# Reshaping a Minibinder for a Delftia XRE-Family Regulator, Edit by Edit

The target is a transcriptional regulator of the XRE family from Delftia, possibly one domain of it.

Target sequence: MKSKISNIRDGVATRLREARELLGLKQAELATLTAISRSTQIAYEKGTTEPTTGYLQAAQRAGLDIDAVLFGPREEIDHAAPPPARGQPDWVLIQECCDTVDFFCLRFAPTCPASYRWKLIRQLYEALSAALLQEPEAPQPPSLEVLSKLWADYGK

Starting design, a minibinder: GGSDDDEERRRARELRRIEIGMVVSYLIILFRQIREARRAGDPERAERIRRYLRKVRAKNSDAIREFVRLMRELAR

Predicted structure:
């Protein structure tokens, strides 16, 4: 069975399991976060039961990349962006940093100033950019010390 | 005053939550970059990013566990 419609369903269960494992969540933990039973989570990951829209919304709120779970790899296109030239911004990566920082700020720090949010985005982008260029000393995610110094500037 | 102490505790909680969010955002974007590398027909790049992702996840397991705890609290 190879129809385009069936391709959307193919792999949803596997990609759901992979997205959960990315965050280091056990099946029981994701089930709790999404307000379902552990057995229902197991069924979703086996592909014996299709996830509900309510579940998918809750899983997205928990940090899973639900677009990737549902739709898998995007349509193959020749427009895969080349790596940015040295010294040029990677606007695709910047947009991803904006999206993810906005997502967690809405949940964890909704009152933080926009200028602080921009500094978070910049720190995330710089760390990811170095990691994706495979620099030997690529920084890890920004440390608490870095974030504390940025925060203190806005607490004055 | 008690209101100054309460405000400082609130700020400390928010700062820790921001740290956790930054770790999770970092991991999510690396995961998406693996998928983009596969879609672009570059499986060697995808595997290099995947190995790096595993190392970052392993070094940040406490932050990830805290993220799960926070999301559970917000969902109640």
């Amino acid at each position: 069975m190879k129809s385009k419609i069936s391709n959307i369903r193919d792999g949803v269960a596997t990609r759901l399991r992979e997205a959960r494992e990315l965050l280091g969540l056990k099946q029981a933990e994701l089930a709790t976060l999404t307000a379902i039973s552990r057995s229902t989570q197991i069924a979703y990951e086996k592909g014996t039961t299709e996830p509900t829209t309510g579940y998918l919304q809750a899983a997205q709120r928990a940090g899973l990349d639900i677009d990737a779970v549902l739709f898998g790899p995007r349509e193959e296109i020749d427009h895969a962006a080349p790596p940015p030239a040295r010294g040029q911004p990677d606007w695709v990566l910047i947009q991803e940093c904006c999206d993810t920082v906005d997502f967690f700020c809405l949940r964890f720090a909704p009152t933080c100033p926009a200028s602080y949010r921009w500094k978070l985005i910049r720190q995330l982008y710089e760390a990811l950019s170095a990691a994706l260029l495979q620099e030997p000393e690529a920084p890890q995610p920004p440390s608490l010390e870095v974030l504390s110094k940025l925060w203190a500037d806005y607490g004055k | 005053g008690g209101s100054d102490d309460d405000e400082e505790r609130r700020r400390a909680r928010e700062l820790r939550r921001i740290e956790i969010g930054m770790v999770v955002s970092y991991l999510i974007i690396l995961f998406r970059q693996i998928r983009e590398a596969r879609r672009a027909g570059d499986p060697e790049r995808a595997e290099r990013i995947r190995r790096y992702l595993r190392k970052v996840r392993a070094k940040n397991s406490d932050a990830i566990r805290e993220f799960v705890r926070l999301m559970r609290e917000l969902a109640r």

Every structure and every outcome described here was computed, and none was measured.

## L53E, I64A and M71L

All three edits fell in the binder's helix 2. L53 and I64 had no lasting contact with the target, while M71 lay against the target's R107 and F108. The mutant was inferior by the score, so the working design stayed as it was. L71 lost both of M71's neighbors, E53 and A64 still touched nothing, and the pose shifted, with the binder's M22 leaving the target's F104. The lost nonpolar contact may be part of the cost.

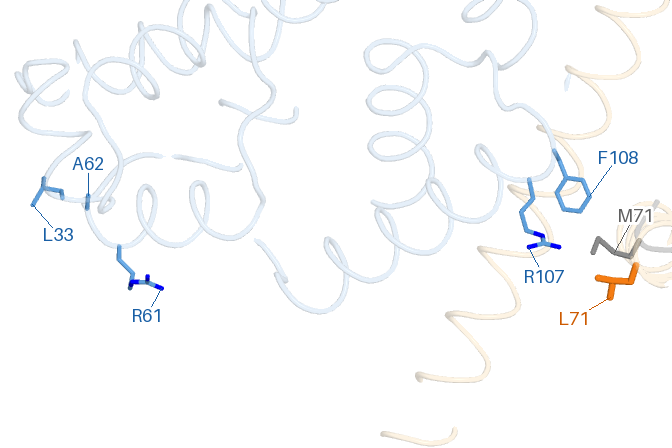
Close-up of M71L, with the old side chain in gray, the new one in orange and the target's L33, R61, A62, R107 and F108 in blue. These views use one predicted model apiece and draw its polar contacts as dashes; the text follows the consensus of the predictions, so the two can differ.

## L15E, Y26R and R48N

In helix 1, L15 rested on the target's L147, S148 and W151, and Y26 on its L124, A127, L128, Q140 and P141. In helix 2, R48 met the target's Q134. Computed binding went down sharply, and the edits were dropped. The model found no reliable placement for this mutant, so its new contacts cannot be read. One likely factor is L15E, which set a charge where leucine had met largely nonpolar surroundings.

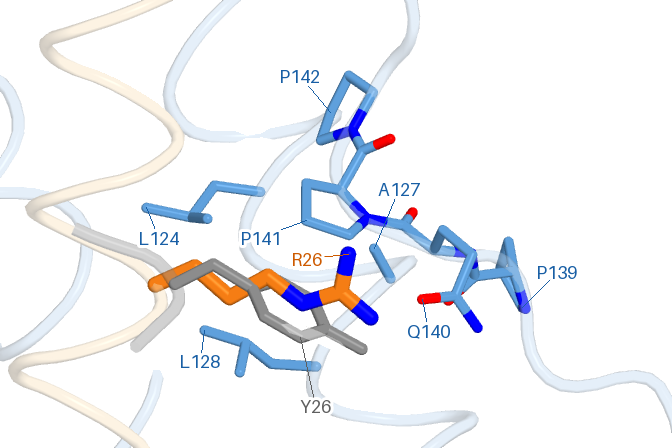
Close-up of Y26R, laid onto the earlier design's pose, with the target's L124, A127, L128, P139, Q140, P141 and P142.

## R11E, F31A and R39E

These edits were all in helix 1. R11 lay along the target's W151, whereas F31 and R39 had no settled contact. The trio was predicted to be strongly deleterious, and the working design was kept. Again the model gave no trustworthy pose. Two edits turned a positive charge negative and the third removed an aromatic ring, but the contacts do not show which mattered.

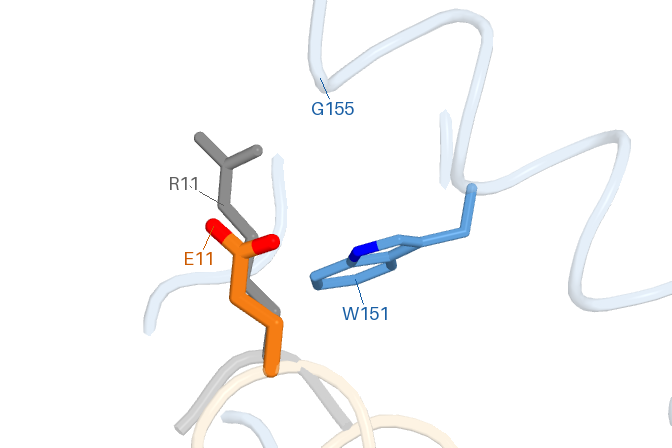
Close-up of R11E, laid onto the earlier design's pose, with the target's W151 and G155.

## M22L, Y26H and R32Q

Three more helix 1 positions changed. M22 sat among the target's F104, L120, L124, P142 and L147. Y26 still covered L124, A127, L128, Q140 and P141, and R32 only grazed E96 and T100. By the score this mutant was far inferior, and nothing was carried forward. With no dependable pose, the new contacts are unknown. Losing R32's positive charge near the target's acidic E96 may have contributed.

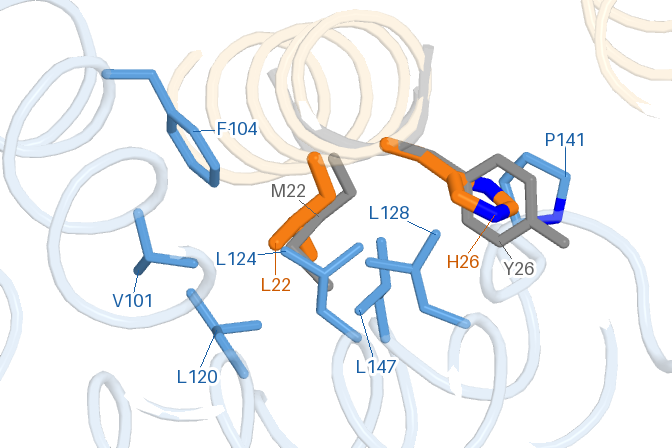
Close-up of M22L and Y26H, laid onto the earlier design's pose, with the target's V101, F104, L120, L124, L128, P141 and L147.

## R17E, N60K and F67W

R17 in helix 1 and F67 in helix 2 both touched the target's F108, and N60 in helix 2 brushed its P141. The combination was predicted to impair binding, so the working design did not change. Yet E17 and K60 kept their contacts, and W67 added the target's A62, including a hydrogen bond to its backbone. The binder's E19 also gained a hydrogen bond to the backbone of L144. One possible cost is that the binder's R39 now sat close to the target's R74, like charge near like.

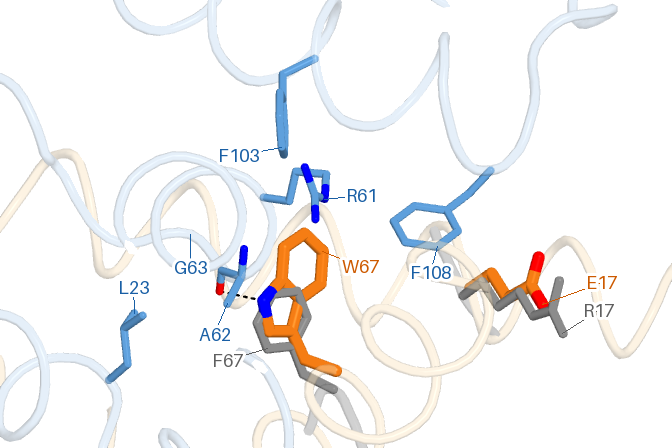
Close-up of F67W and R17E, with the target's L23, R61, A62, G63, F103 and F108.

## Q33R, E36R and V68P

Q33, in helix 1, rested on the target's L132. E36, farther along that helix, and V68, in helix 2, had no steady partner. This mutant was predicted to improve binding, and all three edits were carried into the working design. R33 kept L132 and formed a salt bridge with the target's E96, which R36 also reached, while P68 met L25 and L33. Attraction between the new arginines and the acidic E96 is a plausible reason, though no edit was tested alone.

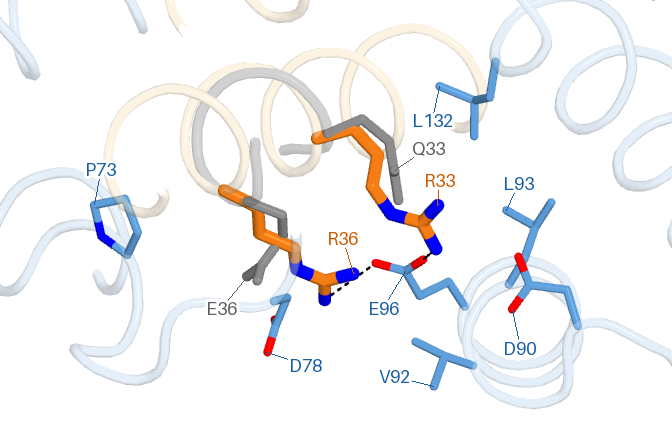
Close-up of Q33R and E36R, with the target's P73, D78, D90, V92, L93, E96 and L132.

## G21F, A40L and D42Q

G21, in helix 1, just reached the target's F104 and F108. A40, near the end of that helix, and D42, in the loop after it, touched nothing. Computed binding went down, and the edits were left out. F21 made fuller contact with both phenylalanines, L40 grazed the target's H79, and Q42 stayed free. The added contact does not explain the loss; crowding by a ring where glycine had no side chain is one possibility.

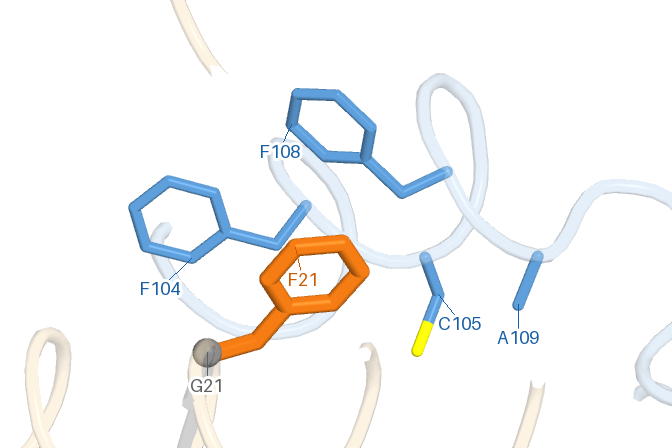
Close-up of G21F, with the target's F104, C105, F108 and A109.

## E19K, Y26K and R35Q

All three sites were in helix 1. E19 lay against the target's L144 and L147 and hydrogen-bonded to the backbone of L144. Y26 covered L124, A127, L128, Q140 and P141. R35 paired with the acidic E18 and touched P73. The mutant was predicted to be highly deleterious and was not adopted. K19 lost the hydrogen bond, K26 kept only L128 and P141, and Q35 kept only P73. Neutral glutamine cannot form a salt bridge with E18, which may account for some of the drop.

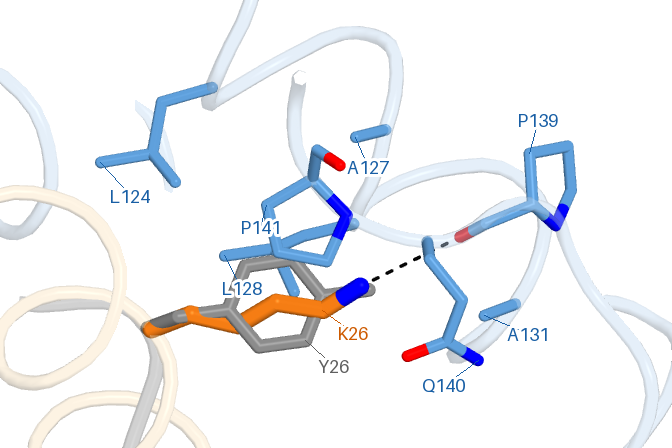
Close-up of Y26K, with the target's L124, A127, L128, A131, P139, Q140 and P141.

## R16N, S25P and Y52F

In helix 1, R16 skimmed the target's L144 and S25 met F104 and L124. In helix 2, Y52 lay on A131, A138 and P139 and hydrogen-bonded to the backbone of P139. Binding was predicted to be heavily impaired, and the working design stood. N16 touched nothing, P25 met T100 and F104, and F52 held only A131. Phenylalanine lacks tyrosine's hydroxyl, so the lost hydrogen bond to P139 is a likely contributor.

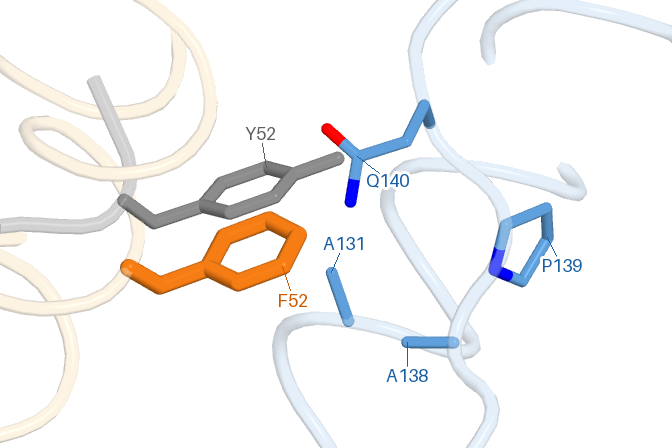
Close-up of Y52F, with the target's A131, A138, P139 and Q140.

## R17F, L30K and L74V

R17 and L30, in helix 1, rested on the target's F108 and L128 respectively. L74, near the end of helix 2, lay against R107 and F108. The score placed this mutant far below the working design, which was retained. F17 kept F108, and K30 exchanged L128 for a salt bridge with E96, but V74 lost its contacts and the pose shifted. Valine's shorter side chain may have been part of the problem; the new salt bridge did not make up the difference.

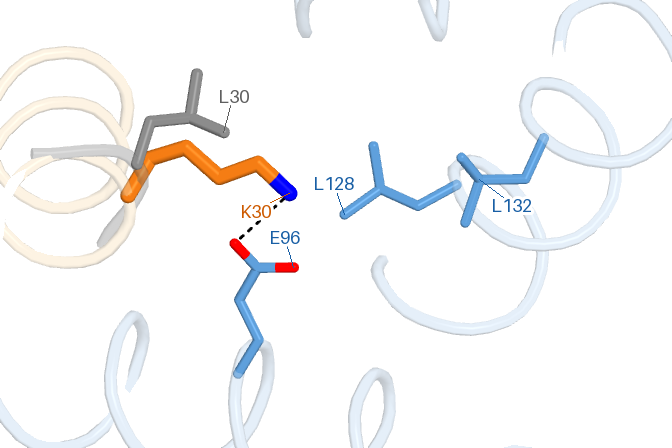
Close-up of L30K, with the target's E96, L128 and L132.

## Y26E, A40V and K55N

Y26 again covered the target's L124, A127, L128, Q140 and P141. A40, also in helix 1, was free of the target, and K55, in helix 2, lightly touched Q140. The trio was predicted to be neutral, so it was not carried forward. E26 kept L124 and L128, while V40 and N55 had no contact. The backbone of the binder's R11 gained a hydrogen bond to W151, but its M22 lost P142. These contacts do not explain why giving up so much of Y26's surface cost nothing overall.

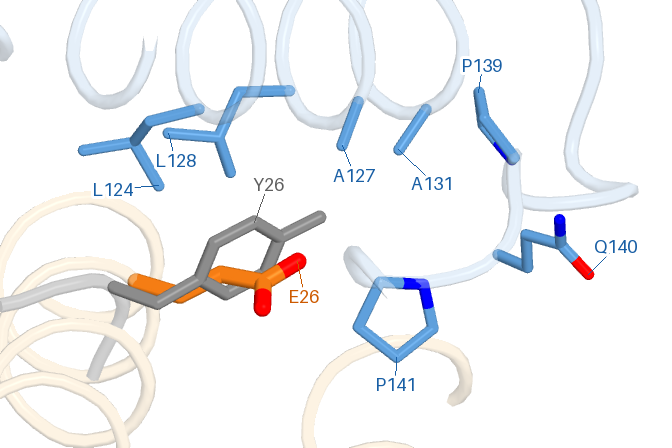
Close-up of Y26E, with the target's L124, A127, L128, A131, P139, Q140 and P141.

## E14D, R57I and I64N

E14, in helix 1, brushed the target's T111 and W151. In helix 2, R57 hydrogen-bonded to the backbone of E21, and I64 rested on L23. Computed binding was essentially unchanged, and the working design was kept. D14 still made only light contact, I57 lay on the target's Q57, and N64 hydrogen-bonded to T53 and to the backbone of T53 and G54. The pose had shifted, so the new polar contacts may simply have offset the nonpolar ones lost.

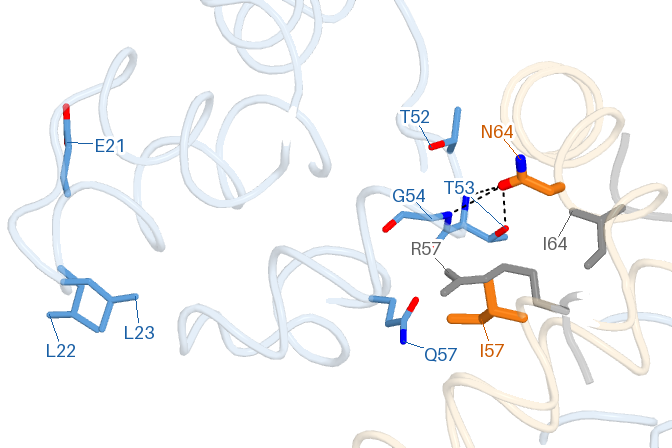
Close-up of I64N and R57I, with the target's E21, L22, L23, T52, T53, G54 and Q57.

## V24A, A40P and R72K

V24, in helix 1, touched the target's F104; A40, farther along, touched nothing; and R72, in helix 2, lay on L33. The mutant was predicted to be deleterious, and its edits were discarded. A24 no longer reached F104, P40 remained without contact, and K72 only brushed T32. The binder's R45 also lost its hydrogen bond to the backbone of L132. Alanine's smaller size probably explains the gap at F104, but its share of the result is unknown.

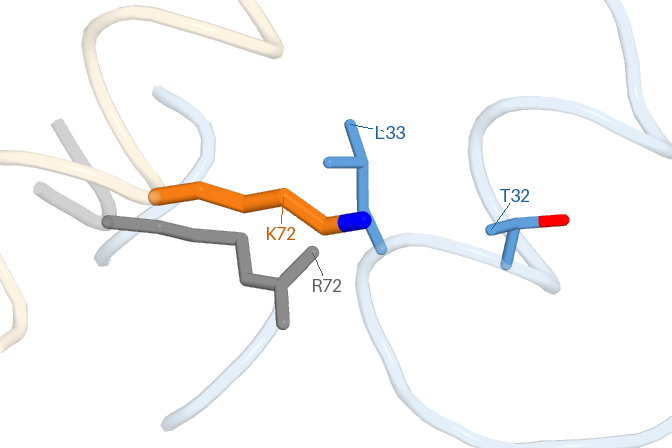
Close-up of R72K, with the target's T32 and L33.

## E14F, Y52H and M71Q

E14, in helix 1, barely met the target's T111 and W151. In helix 2, Y52 lay on A131, A138 and P139, with a hydrogen bond to the backbone of P139, and M71 touched F103 and F108. This mutant was superior by the score, and all three edits joined the working design. F14 settled among A109, C112, Y116 and W151. H52 kept A138 and the hydrogen bond, while Q71 kept F108 and hydrogen-bonded to the backbone of R61. A nonpolar, aromatic side chain probably suits the surroundings of position 14 better than a charged one.

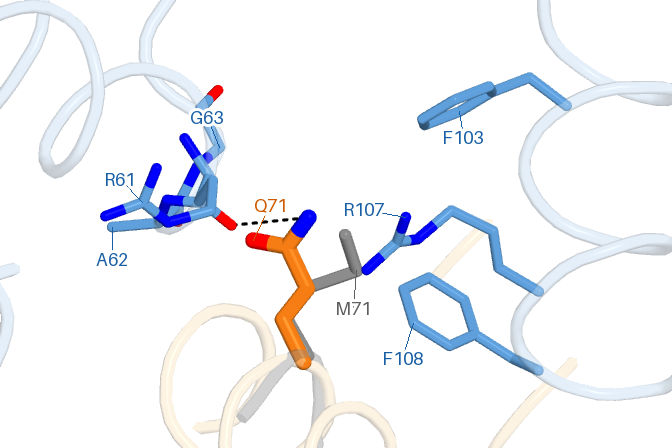
Close-up of M71Q, with the target's R61, A62, G63, F103, R107 and F108.

## R11Y, L15G and K59S

In helix 1, R11 lay on the target's W151, and L15 on S148 and W151. K59, in helix 2, rested on Q140. Computed binding went down, leaving the working design in place. Y11 kept W151 and S59 formed a hydrogen bond with Q140, but G15 only grazed L144 and L147. With no side chain, glycine could not replace leucine's contacts, a likely part of the loss.

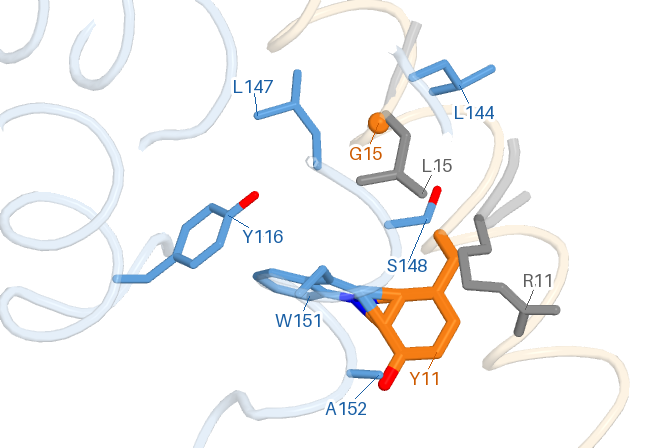
Close-up of R11Y and L15G, with the target's Y116, L144, L147, S148, W151 and A152.

## S25L, Y26E and F31L

All three edits were in helix 1. S25 lightly touched the target's T100, V101, F104 and L124. Y26 covered L124, A127, L128, Q140 and P141 and now hydrogen-bonded to the backbone of P139. F31 lay on E18 and L22. The set was predicted to impair binding severely and was rejected. L25 made firmer contact with T100, V101 and F104, but E26 kept only L128 and P141, and L31 only L22. Leucine is smaller than phenylalanine, which may explain the lost contact with E18; the overall drop cannot be pinned on one edit.

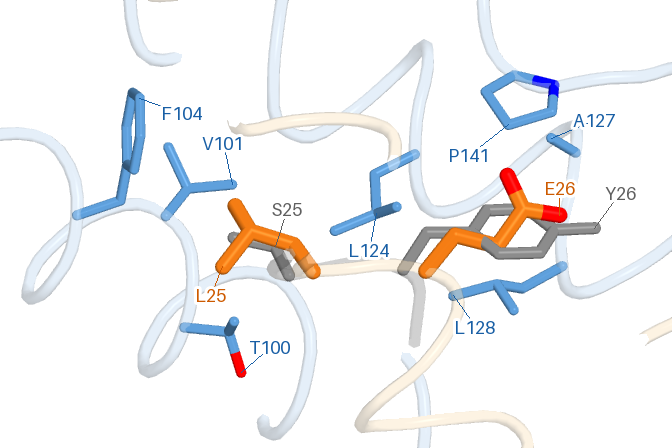
Close-up of Y26E and S25L, with the target's T100, V101, F104, L124, A127, L128 and P141.

## F14Y, I18K and R33M

Within helix 1, F14 sat among the target's A109, C112, Y116 and W151, and I18 among Y116, L120 and L147. R33 bridged to D90 and E96 and rested on L132. Computed binding fell a long way, and the working design was unchanged. The pose shifted: Y14 moved to G155, K18 to W151 and the backbone of F108, and M33 to L93 and E96. Uncharged methionine could not keep R33's salt bridges, one probable cost among several.

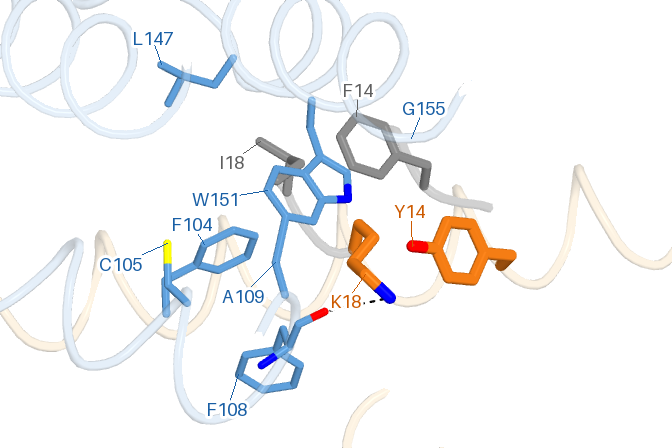
Close-up of I18K and F14Y, with the target's F104, C105, F108, A109, L147, W151 and G155.

## I18E, R32Q and R57K

I18 held its place against the target's Y116, L120 and L147. R32, also in helix 1, formed a salt bridge with D65, and R57, in helix 2, lay on L22. The mutant was far inferior by the score, and none of its edits was kept. E18 turned to C105 and Y116, Q32 made only glancing contact, and K57 formed a salt bridge with E29. A charge in place of nonpolar isoleucine is a reasonable suspect, though R32's salt bridge was lost as well.

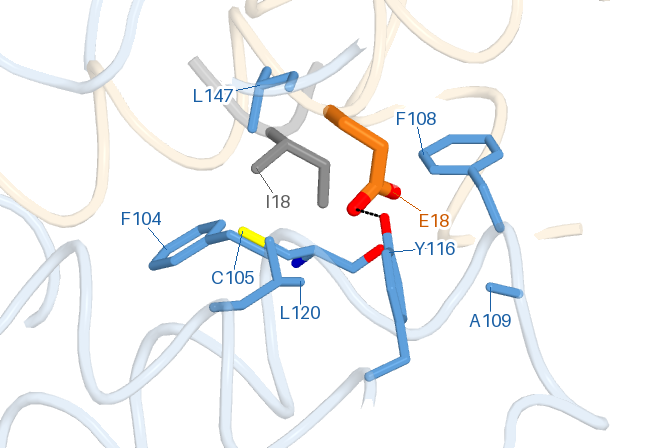
Close-up of I18E, with the target's F104, C105, F108, A109, Y116, L120 and L147.

## The best design overall

The best design carried Q33R, E36R, V68P, E14F, Y52H and M71Q. It was predicted to bind far better than the starting design, and its modelled interface was confident.

Best design: GGSDDDEERRRARFLRRIEIGMVVSYLIILFRRIRRARRAGDPERAERIRRHLRKVRAKNSDAIREFPRLQRELAR

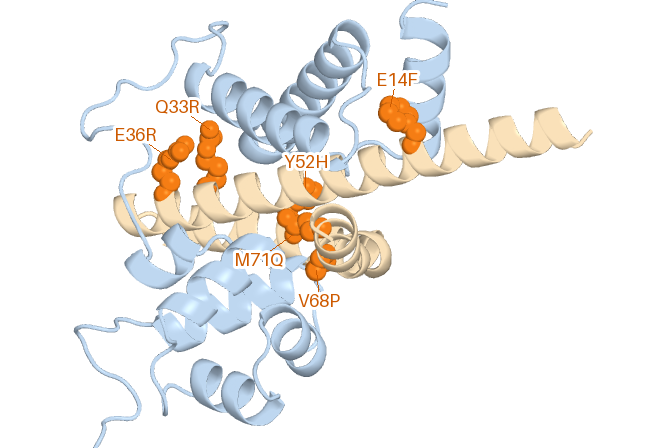
The whole complex, with the target in pale blue, the binder in pale orange and the side chains that differ from the start as orange spheres.

## What this target wants from a binder

The predictions favor a largely nonpolar face on helix 1. F14, L15, I18 and M22 meet a surface that includes the target's F104, Y116, L120, L147 and W151. Mutants with a charge at 15 or 18 fell far, and glycine at 15 also lost ground, although other edits were present each time. Position 26 is less settled: tyrosine makes broad contact, and mutants with arginine, histidine or lysine there did much worse, but glutamate was neutral in one set and part of a large drop in another.

Farther along helix 1, positive charge appears to suit the target's acidic residues. R33 faces D90 and E96, and R32 faces D65; mutants that neutralized either one scored far lower, always with other edits. A salt bridge alone is no guarantee, as L30K showed.

On helix 2, the predictions favor a side chain at 52 that can hydrogen-bond to the backbone of P139, as tyrosine and histidine did and phenylalanine did not. Position 71 seems to want a side chain that reaches F108, such as methionine or glutamine, and L74 supports it there. Proline at 68 fits beside L25 and L33, though its own effect was never isolated.

What to avoid, on this evidence, is charge within the nonpolar face, loss of the arginines facing acidic residues, and the assumption that more contact means better binding. G21F gained contact, yet its mutant scored worse.